User: How can a nanobody grip a site that mixes exposed aromatic rings with acidic and basic side chains, so that shape and charge must be matched together? The target is an N-acetyltransferase domain-containing protein from Gammaproteobacteria.

Target: MDIHLSAVSEDEFDALFSVVKQSLYVYVDSVFGWDDDFQRHRLKTDYEPNWFYWIEVAAERVGLLCFKPYACAYHIHLLIVLPEFQNQQIGKAMMYELHHRAHRENRSRVTLSSFACNTNAIRFYQSLGYQVEARDEHFFSLAFSLADFQA

Starting nanobody: QVQLQESGGGLVQTGGSLRLSCKASGRTYSLIYRAWSRQAPGKQREFVASIFWRGPSTYYSGSVKGRFTVSRDNAKETVYLQMNDLKPEDSAVYYCAATFYYEPPNALEFYEYWGRGTQVTVSS

Structure prediction before any mutation:
């Protein structure tokens, strides 16, 4: 499966927001309460535009990725596969691509956090070899070590 | 741009109390957590306490739980740290921090905005 990342342009913000809301509304609303204006402001003004990518397979937009380099790692803020493309191993393929990219850049880890109530996402990351490094009432922090990575 | 300004540090005897304040200015609308951290000479910066800005949740490190209380005044854009029963090991520069990320509230590496700090010295 060939995964392609394309930059999200500034005129695509409404499409980006729709995808984030569709994926995260349930979790954010249950923990903090969802407010459209608040979330639009966060995503538009506080995240760096160059952290966002459309995930594409066979020239079709199948998801959204937000990640950044930090220290000797990548941090994934968002990994979203659109509902109609789920259960086709796109999430797994995307994570493998990120691990290869991180390895090529001599990074030691890929990190992320997940809402504790999103048990499907936590199971997914753990199936890929992610380890829980911290948890609290609302969040799990997970990391994948590249020390034993097989290119 | 967000700017954070701490105040209220100083010299206090063991067993005493201090109250720190941190006023936020600039583009503060998106901030989800405000937090306190501290750093003693020769030591790594450590998490002290944080507060969710849009609800009641608070979080404390084990070393301060029961002695310190974090609180907020949203109208003043100010977070407070009430420090009671102070010990010499509480001596440090205390930093205010804020984040717009949905990350664990004690994960200091994901706090984007930091104040310049205020010195707290606890003498015996």
């Amino acid at each position: 499966m060939d995964i392609h990342l394309s930059a999200v342009s500034e005129d695509e913000f409404d499409a980006l927001f729709s995808v984030v809301k569709q994926s995260l509304y349930v979790y954010v609303d249950s923990v903090f309460g969802w407010d459209d204006d608040f979330q639009r402001h966060r995503l538009k003004t506080d995240y760096e535009p160059n952290w966002f990518y459309w995930i594409e397979v066979a020239a079709e937009r199948v998801g959204l990725l937000c990640f950044k380099p930090y220290a000797c790692a990548y941090h994934i803020h968002l990994l979203i596969v659109l509902p109609e493309f789920q259960n086709q191993q796109i999430g797994k393929a995307m994570m493998y691509e990120l691990h290869h990219r991180a390895h090529r850049e001599n990074r030691s880890r890929v990190t992320l956090s997940s809402f504790a109530c999103n048990t499907n996402a936590i199971r997914f990351y753990q199936s890929l070899g992610y380890q829980v490094e911290a948890r609290d009432e609302h969040f799990f922090s997970l990391a994948f070590s590249l020390a034993d990575f097989q290119a | 741009q967000v700017q954070l300004q701490e105040s209220g540090g100083g010299l206090v005897q063991t067993g005493g109390s201090l109250r720190l304040s941190c006023k936020a200015s600039g583009r503060t609308y998106s901030l989800i957590y405000r937090a306190w951290s501290r750093q003693a000479p020769g030591k790594q910066r450590e998490f002290v306490a944080s507060i969710f800005w849009r609800g009641p949740s608070t979080y404390y490190s084990g070393s301060v739980k029961g002695r310190f209380t974090v609180s907020r005044d949203n109208a003043k854009e100010t977070v407070y740290l009430q420090m009671n029963d102070l010990k010499p090991e509480d001596s440090a520069v205390y930093y205010c921090a804020a984040t717009f990320y949905y990350e664990p509230p004690n994960a200091l590496e994901f706090y984007e905005y930091w104040g310049r700090g205020t010195q707290v010295t606890v003498s015996s």

Model: It has to cover the greasy patches without stranding polar groups. Every structure and effect described here is computed, not measured. Numbering runs sequentially along each chain, rather than by an antibody scheme. All edits are in the nanobody, and each mutant is compared with the incumbent, the best design so far.

User: In CDR3, Pro104 rests against the target's Ser113 and Phe139. Does p.Pro104Asp improve, impair or maintain binding?

Model: It likely impairs binding, so proline stays. Asp104 hydrogen-bonds to the target's Ser141 and, through its backbone, Ser113, but lies near the target's Asp136. Repulsion between the carboxylates may outweigh those bonds.

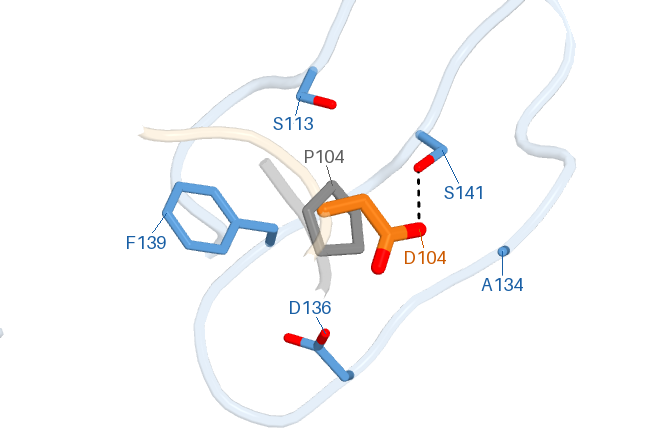
Position 104 with p.Pro104Asp (old side chain gray, new orange) beside target Ser113, Asp136, Phe139 and Ser141 (blue). Dashes in these pictures mark polar contacts in a single prediction; the description keeps to bonds found in a majority of the models.

User: Tyr29 in CDR1 lies against target Phe38 and His41. In CDR3, Tyr102 contacts target Val28, Phe32, Gln39 and Arg42, while Glu103 hydrogen-bonds to target His75 and Ser113. How do p.Tyr29Ile, p.Tyr102Ala and p.Glu103Ser together affect complex formation?

Model: It is predicted to be strongly disfavoured, and the mutant is dropped. No reliable pose emerges. Losing two rings and a carboxylate plausibly removes too much interface, though no one edit can be blamed.

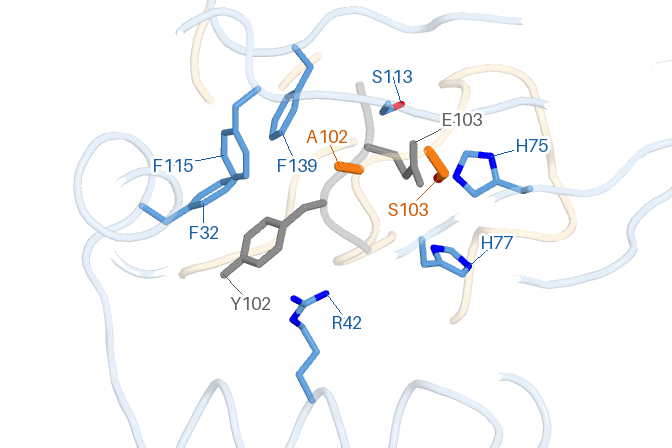
Edits p.Tyr102Ala and p.Glu103Ser with target Phe32, Arg42, His75 and Ser113.

User: Tyr59 in CDR2 only grazes target Asp136 and His138. With p.Tyr59Arg, is binding increased, decreased or unchanged?

Model: Greatly increased, in the prediction, making this the incumbent. Arg59 hydrogen-bonds to the backbone of target Arg135, and binder Tyr102 gains a bond to target Arg42. A cation may suit this acidic edge, but the contacts only partly explain so large a gain.

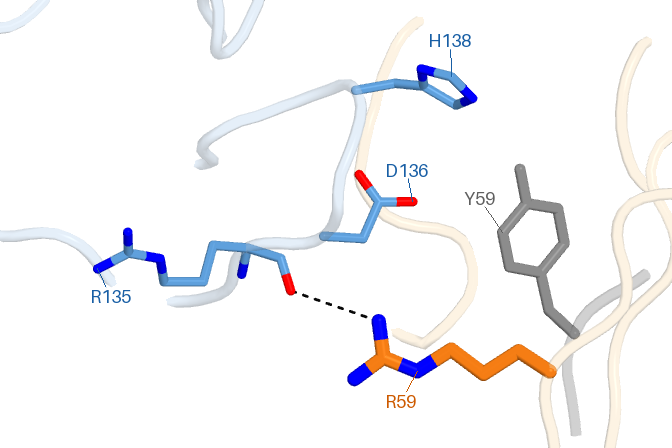
Edit p.Tyr59Arg with target Arg135, Asp136 and His138.

User: Tyr29 still leans on target Phe38 and His41. Is p.Tyr29Phe a stronger or weaker binder than the incumbent?

Model: Predicted weaker, so tyrosine stays. Phe29 keeps both partners, leaving no local explanation. Elsewhere, binder Arg59 trades its backbone bond for a salt bridge with target Asp136, so the cost may lie in how the whole nanobody settles.

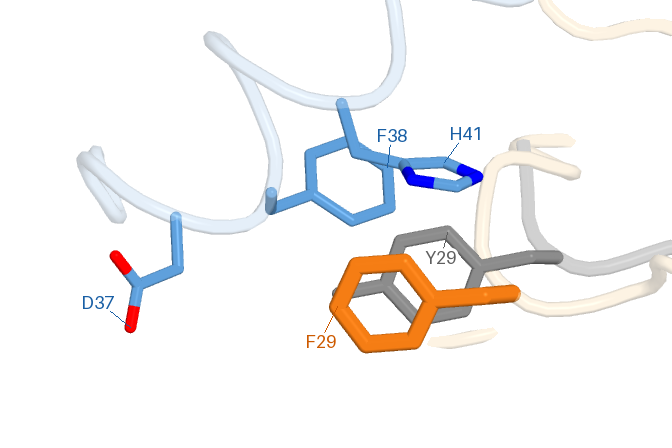
Edit p.Tyr29Phe with target Asp37, Phe38 and His41.

User: Besides Tyr29 on that patch, Tyr102 now sits among target Phe32, Arg42, Phe115 and Phe139, and CDR3's Glu109 bonds to target Tyr70 and Arg109. Would p.Tyr29Asn, p.Tyr102Glu and p.Glu109Leu disrupt binding?

Model: Yes, predicted binding is severely disrupted, and the incumbent stands. The pose shifts. Asn29 hydrogen-bonds to target His41, Glu102 pairs with target Arg42 but loses Phe115 and Phe139, and Leu109 touches target Tyr70 without the salt bridge. The new polar contacts apparently cannot repay the combined losses.

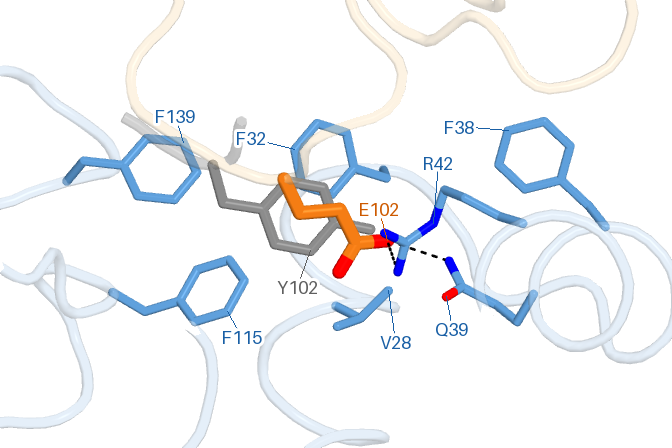
Edit p.Tyr102Glu with target Phe32, Arg42, Phe115 and Phe139.

User: In CDR1, Ser30 hydrogen-bonds to target His41 and Asp46, Ile32 touches target Phe32, and Tyr33 skims target Asp136, His138 and Phe139. Does binding rise after p.Ser30Trp, p.Ile32Val and p.Tyr33Gln?

Model: No, it is predicted to fall steeply, and none is kept. There is no dependable pose to inspect. Tryptophan may crowd the space serine occupies, but either other edit could also be responsible.

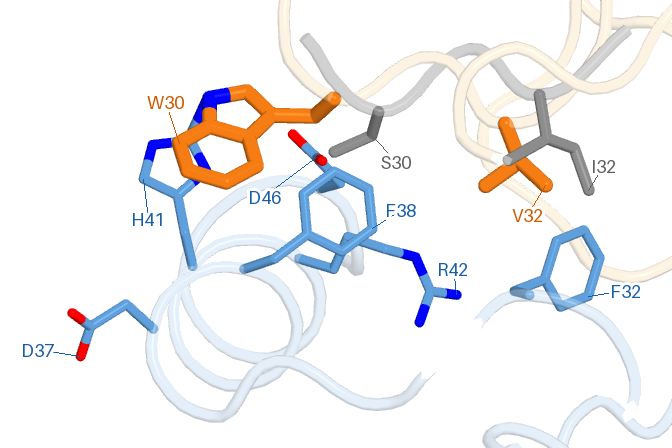
Edits p.Ser30Trp and p.Ile32Val with target Phe32, Phe38, His41 and Asp46.

User: Estimate the effect of p.Tyr29Ser alone, replacing the ring that meets target Phe38 and His41.

Model: It likely impairs binding heavily and is discarded. Ser29 hydrogen-bonds to target His41 but no longer covers Phe38. This isolates position 29, and suggests that a small polar group cannot replace aromatic packing there.

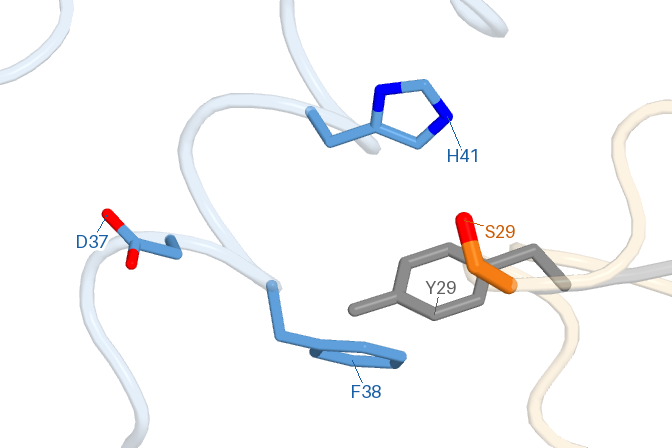
Edit p.Tyr29Ser with target Asp37, Phe38 and His41.

User: Tyr101 in CDR3 hydrogen-bonds to target Lys68 and lies against His75 and His77. Predict complex formation with p.Tyr101Ile.

Model: It is predicted to be disfavoured, so Tyr101 remains. Of those target partners, Ile101 keeps only His77. A short, branched hydrocarbon has no hydroxyl for the lysine and probably fits the histidines less well.

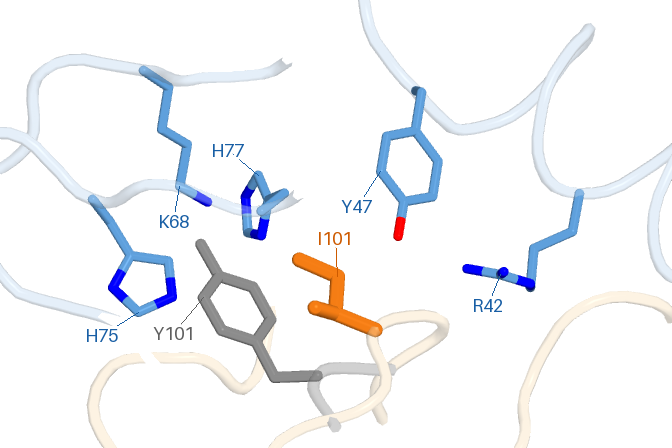
Edit p.Tyr101Ile with target Lys68, His75 and His77.

User: Tyr33 brushes the target around Asp136, CDR2's Ser57 brushes target Glu137, and Glu109 bonds to target Tyr70 and Arg109. Classify the effect of p.Tyr33Gly, p.Ser57Ile and p.Glu109Asp.

Model: Predicted binding is sharply decreased, and the mutant is set aside. Ile57 touches target His138, while Gly33 and Asp109 hold no lasting contact. Aspartate may be too short to reach glutamate's partners, and glycine may loosen CDR1; their shares cannot be separated.

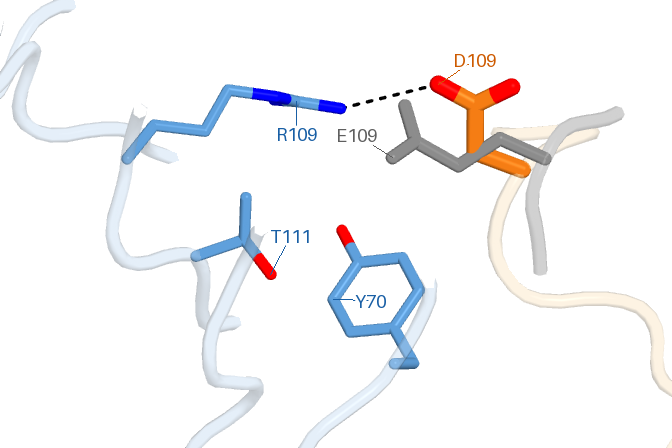
Edit p.Glu109Asp with target Tyr70, Arg109 and Thr111.

User: Ser30 bonds to target His41 and Asp46, CDR2's Gly55 has no regular partner, and CDR3's Pro105 rests on target Asp136. Is a mutant with p.Ser30Gly, p.Gly55Arg and p.Pro105Tyr stronger or weaker?

Model: Predicted stronger, and all three enter the incumbent. Gly30 gives up serine's bonds. Arg55 hydrogen-bonds to the backbone of target Ser30 and Val31 and lies against Val31 and Phe32, while Tyr105 adds a backbone bond to target Asp136. Binder Arg54 and Arg59 also form salt bridges with target Asp35 and Glu137, respectively. The wider CDR2 footprint may help, but credit belongs to the set.

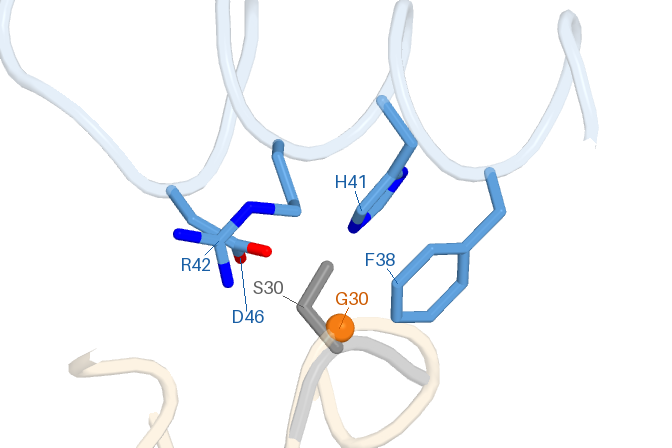
Edit p.Ser30Gly with target Phe38, His41, Arg42 and Asp46.

User: CDR1's Arg27 touches target Thr45, Gly30 lightly meets the same helix, and Tyr101 contacts target Lys68, His75 and His77. Would p.Arg27Tyr, p.Gly30Gln and p.Tyr101Phe disrupt binding?

Model: Yes, modelled binding suffers badly, so none is adopted. Tyr27 bonds to target His41, and Gln30 presses against the helix and bonds to target Thr45. Phe101 contacts target Tyr47, Trp51 and His77 but loses Lys68. The missing hydroxyl or extra CDR1 bulk could be responsible.

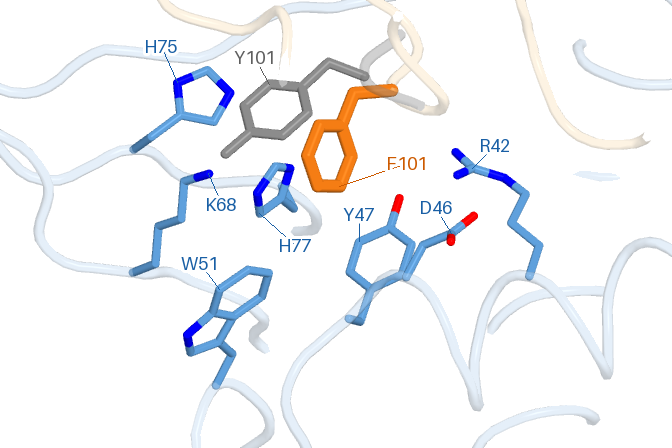
Edit p.Tyr101Phe with target Tyr47, Trp51, Lys68 and His77.

User: In this incumbent, Tyr29 still meets target Phe38 and His41. Does binding rise after p.Tyr29Phe here?

Model: No, predicted binding stays about flat, and tyrosine is retained. Phe29 keeps the same partners. Set beside the serine result, this suggests that the ring matters most, while the cost of losing the hydroxyl depends on the surrounding design.

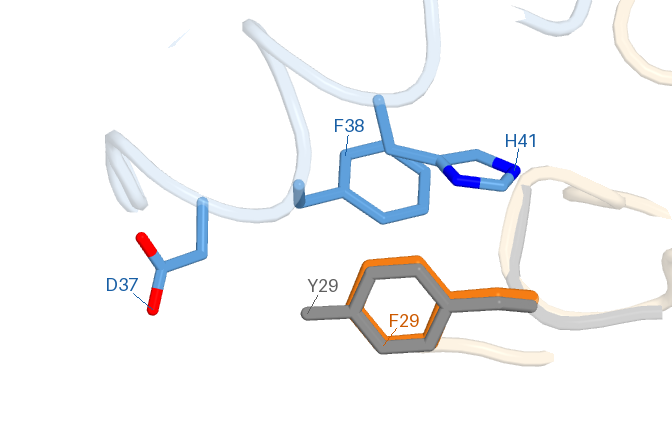
Edit p.Tyr29Phe in this incumbent, with target Asp37, Phe38 and His41.

User: Tyr102 nestles among target Phe32, Phe115 and Phe139 and hydrogen-bonds to Gln39, Arg42 and, by its backbone, Ser113. Estimate the effect of p.Tyr102Asp.

Model: It likely impairs binding drastically and is rejected. No trustworthy pose is found. Aspartate would presumably leave the aromatic pocket underfilled and bury a charge, consistent with the losses in mutants carrying alanine or glutamate here.

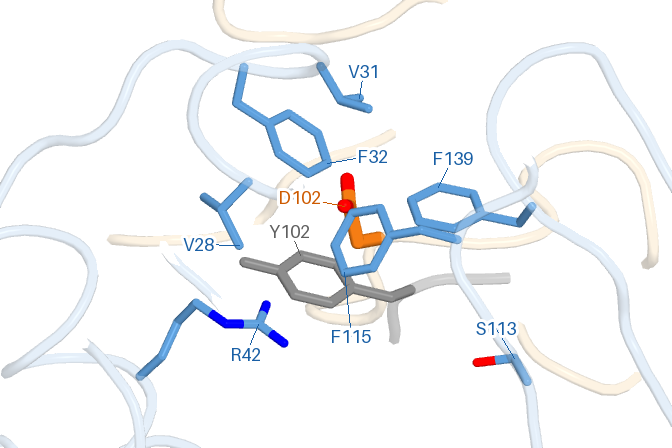
Edit p.Tyr102Asp laid onto the incumbent's pose, with target Phe32, Arg42, Phe115 and Phe139.

User: Arg59 forms a salt bridge with target Glu137. What does the reversion p.Arg59Tyr do to complex formation?

Model: It is predicted to leave it essentially unaffected, and arginine stays. Tyr59 only skirts target Glu137 and His138. Arginine's earlier advantage therefore seems to depend on context; perhaps the contacts added since make it dispensable.

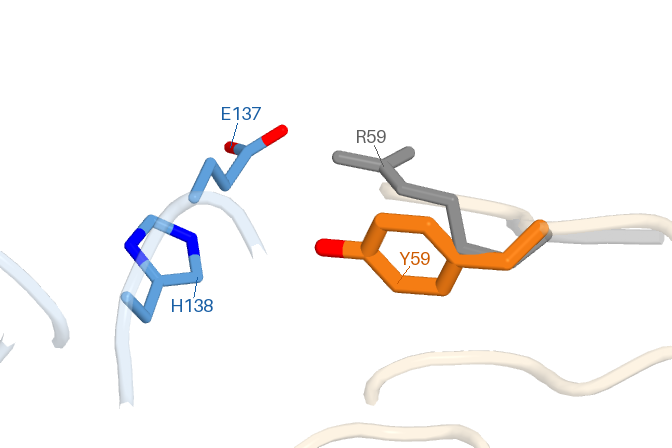
Edit p.Arg59Tyr with target Glu137 and His138.

User: Ala107 in CDR3 has no consistent target contact. Classify the effect of p.Ala107Gln.

Model: Predicted binding is about unchanged, so alanine remains. Gln107 reaches target Ala134 and hydrogen-bonds to Ser141, while binder Glu109 stops packing against target Tyr70. The gain and loss may cancel.

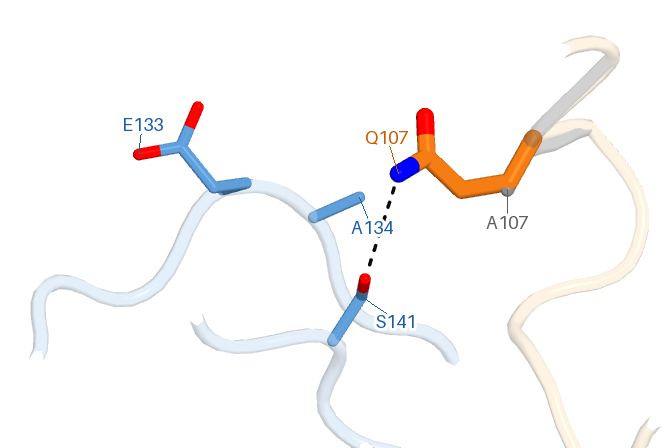
Edit p.Ala107Gln with target Glu133, Ala134 and Ser141.

User: Ser57 now makes no sustained contact with the target. Is p.Ser57Gly stronger or weaker than the incumbent?

Model: Predicted stronger, and it becomes the incumbent. Gly57 makes no steady contact either, but binder Arg55 gains a hydrogen bond to target His138, and binder Gly30 and Phe100 gain contacts with target Arg42. Glycine's backbone freedom may let CDR2 settle better, an indirect effect.

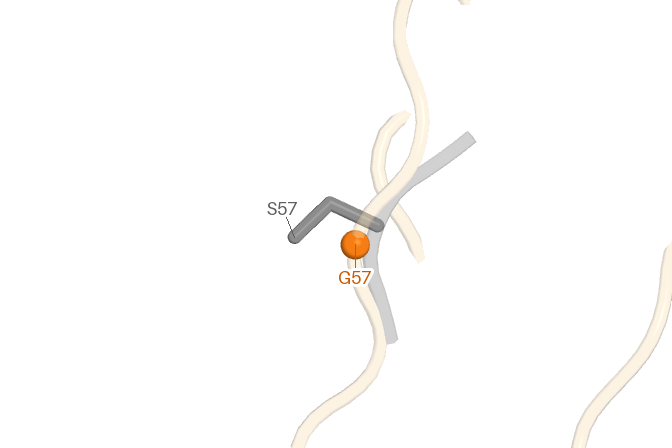
Edit p.Ser57Gly, with no target residue close enough to be drawn.

User: Arg59 pairs with target Glu137, Glu103 touches target Ser113 and bonds to Ser141, and CDR3's Phe110 lies on target Tyr70, His75 and Thr111. Would p.Arg59Lys, p.Glu103Asp and p.Phe110Tyr disrupt binding?

Model: Yes, a large loss is predicted, and the incumbent holds. Although each edit is conservative, no convincing pose results. Since position 59 has tolerated tyrosine, the shorter acid at 103 or the added hydroxyl at 110 is more suspect, but neither is isolated.

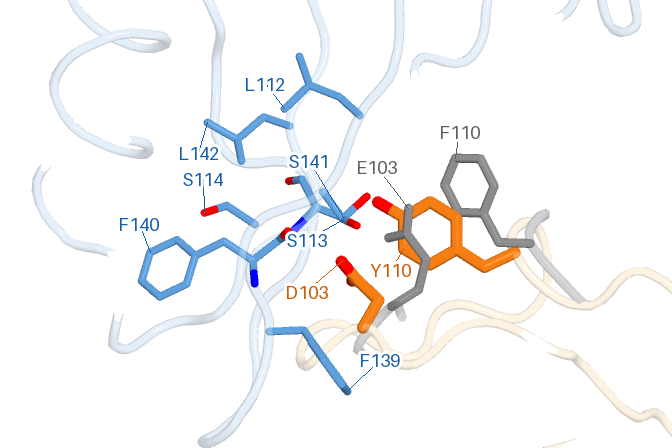
Edits p.Glu103Asp and p.Phe110Tyr laid onto the incumbent's pose, with target Ser113, Phe139 and Ser141.

User: Tyr33 makes only glancing contact with target Asp136 and Phe139. Does binding rise after p.Tyr33Ile?

Model: No, it is predicted to fall a long way, so tyrosine stays. Ile33 has no stable target contact, and binder Gly30, Arg54 and Phe100 each lose an interaction. Tyrosine's own contacts hardly explain this; its ring may brace the binding loops.

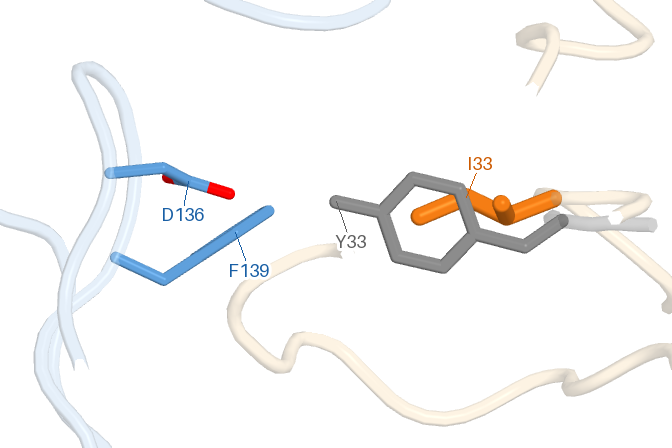
Edit p.Tyr33Ile with target Asp136 and Phe139.

User: Which design is best overall?

Model: The one carrying p.Ser30Gly, p.Gly55Arg, p.Ser57Gly, p.Tyr59Arg and p.Pro105Tyr. It is predicted to bind far better than the start, with a confidently modelled interface.

Final nanobody: QVQLQESGGGLVQTGGSLRLSCKASGRTYGLIYRAWSRQAPGKQREFVASIFWRRPGTRYSGSVKGRFTVSRDNAKETVYLQMNDLKPEDSAVYYCAATFYYEPYNALEFYEYWGRGTQVTVSS

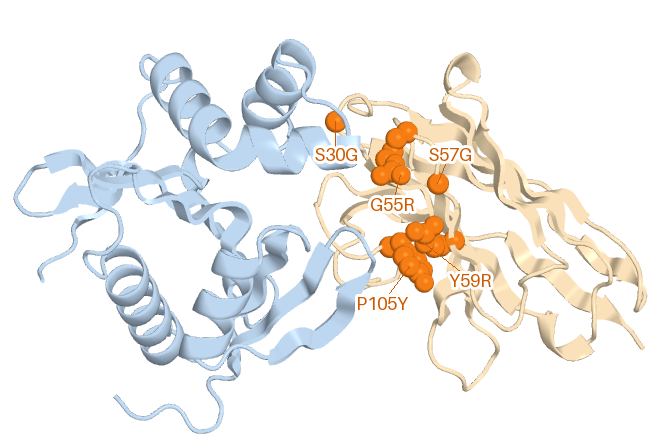
The final complex, target pale blue and binder pale orange, with side chains that differ from the start as orange spheres.

User: What does this target want from a binder?

Model: The predictions favor an aromatic core: Tyr102 among the target's phenylalanines, Tyr101 against its Lys68 and histidines, and a ring at binder position 29 on its Phe38 and His41. Binder Tyr33 matters despite little direct contact. The best design also holds the target's strands through Glu103, Pro104, Glu109 and Phe110, though of these only proline is tested alone.

Around that core, the predictions favor glycine at binder position 57 and, as a set, Gly30, Arg55 and Tyr105. Arg59 suits the acidic edge, although its benefit depends on context. They disfavor acids at binder positions 102 and 104, and trading the rings at 29, 33 or 101 for small or branched side chains. Bulk at 30 and shorter acids at 103 or 109 warrant caution, on evidence from combined edits only.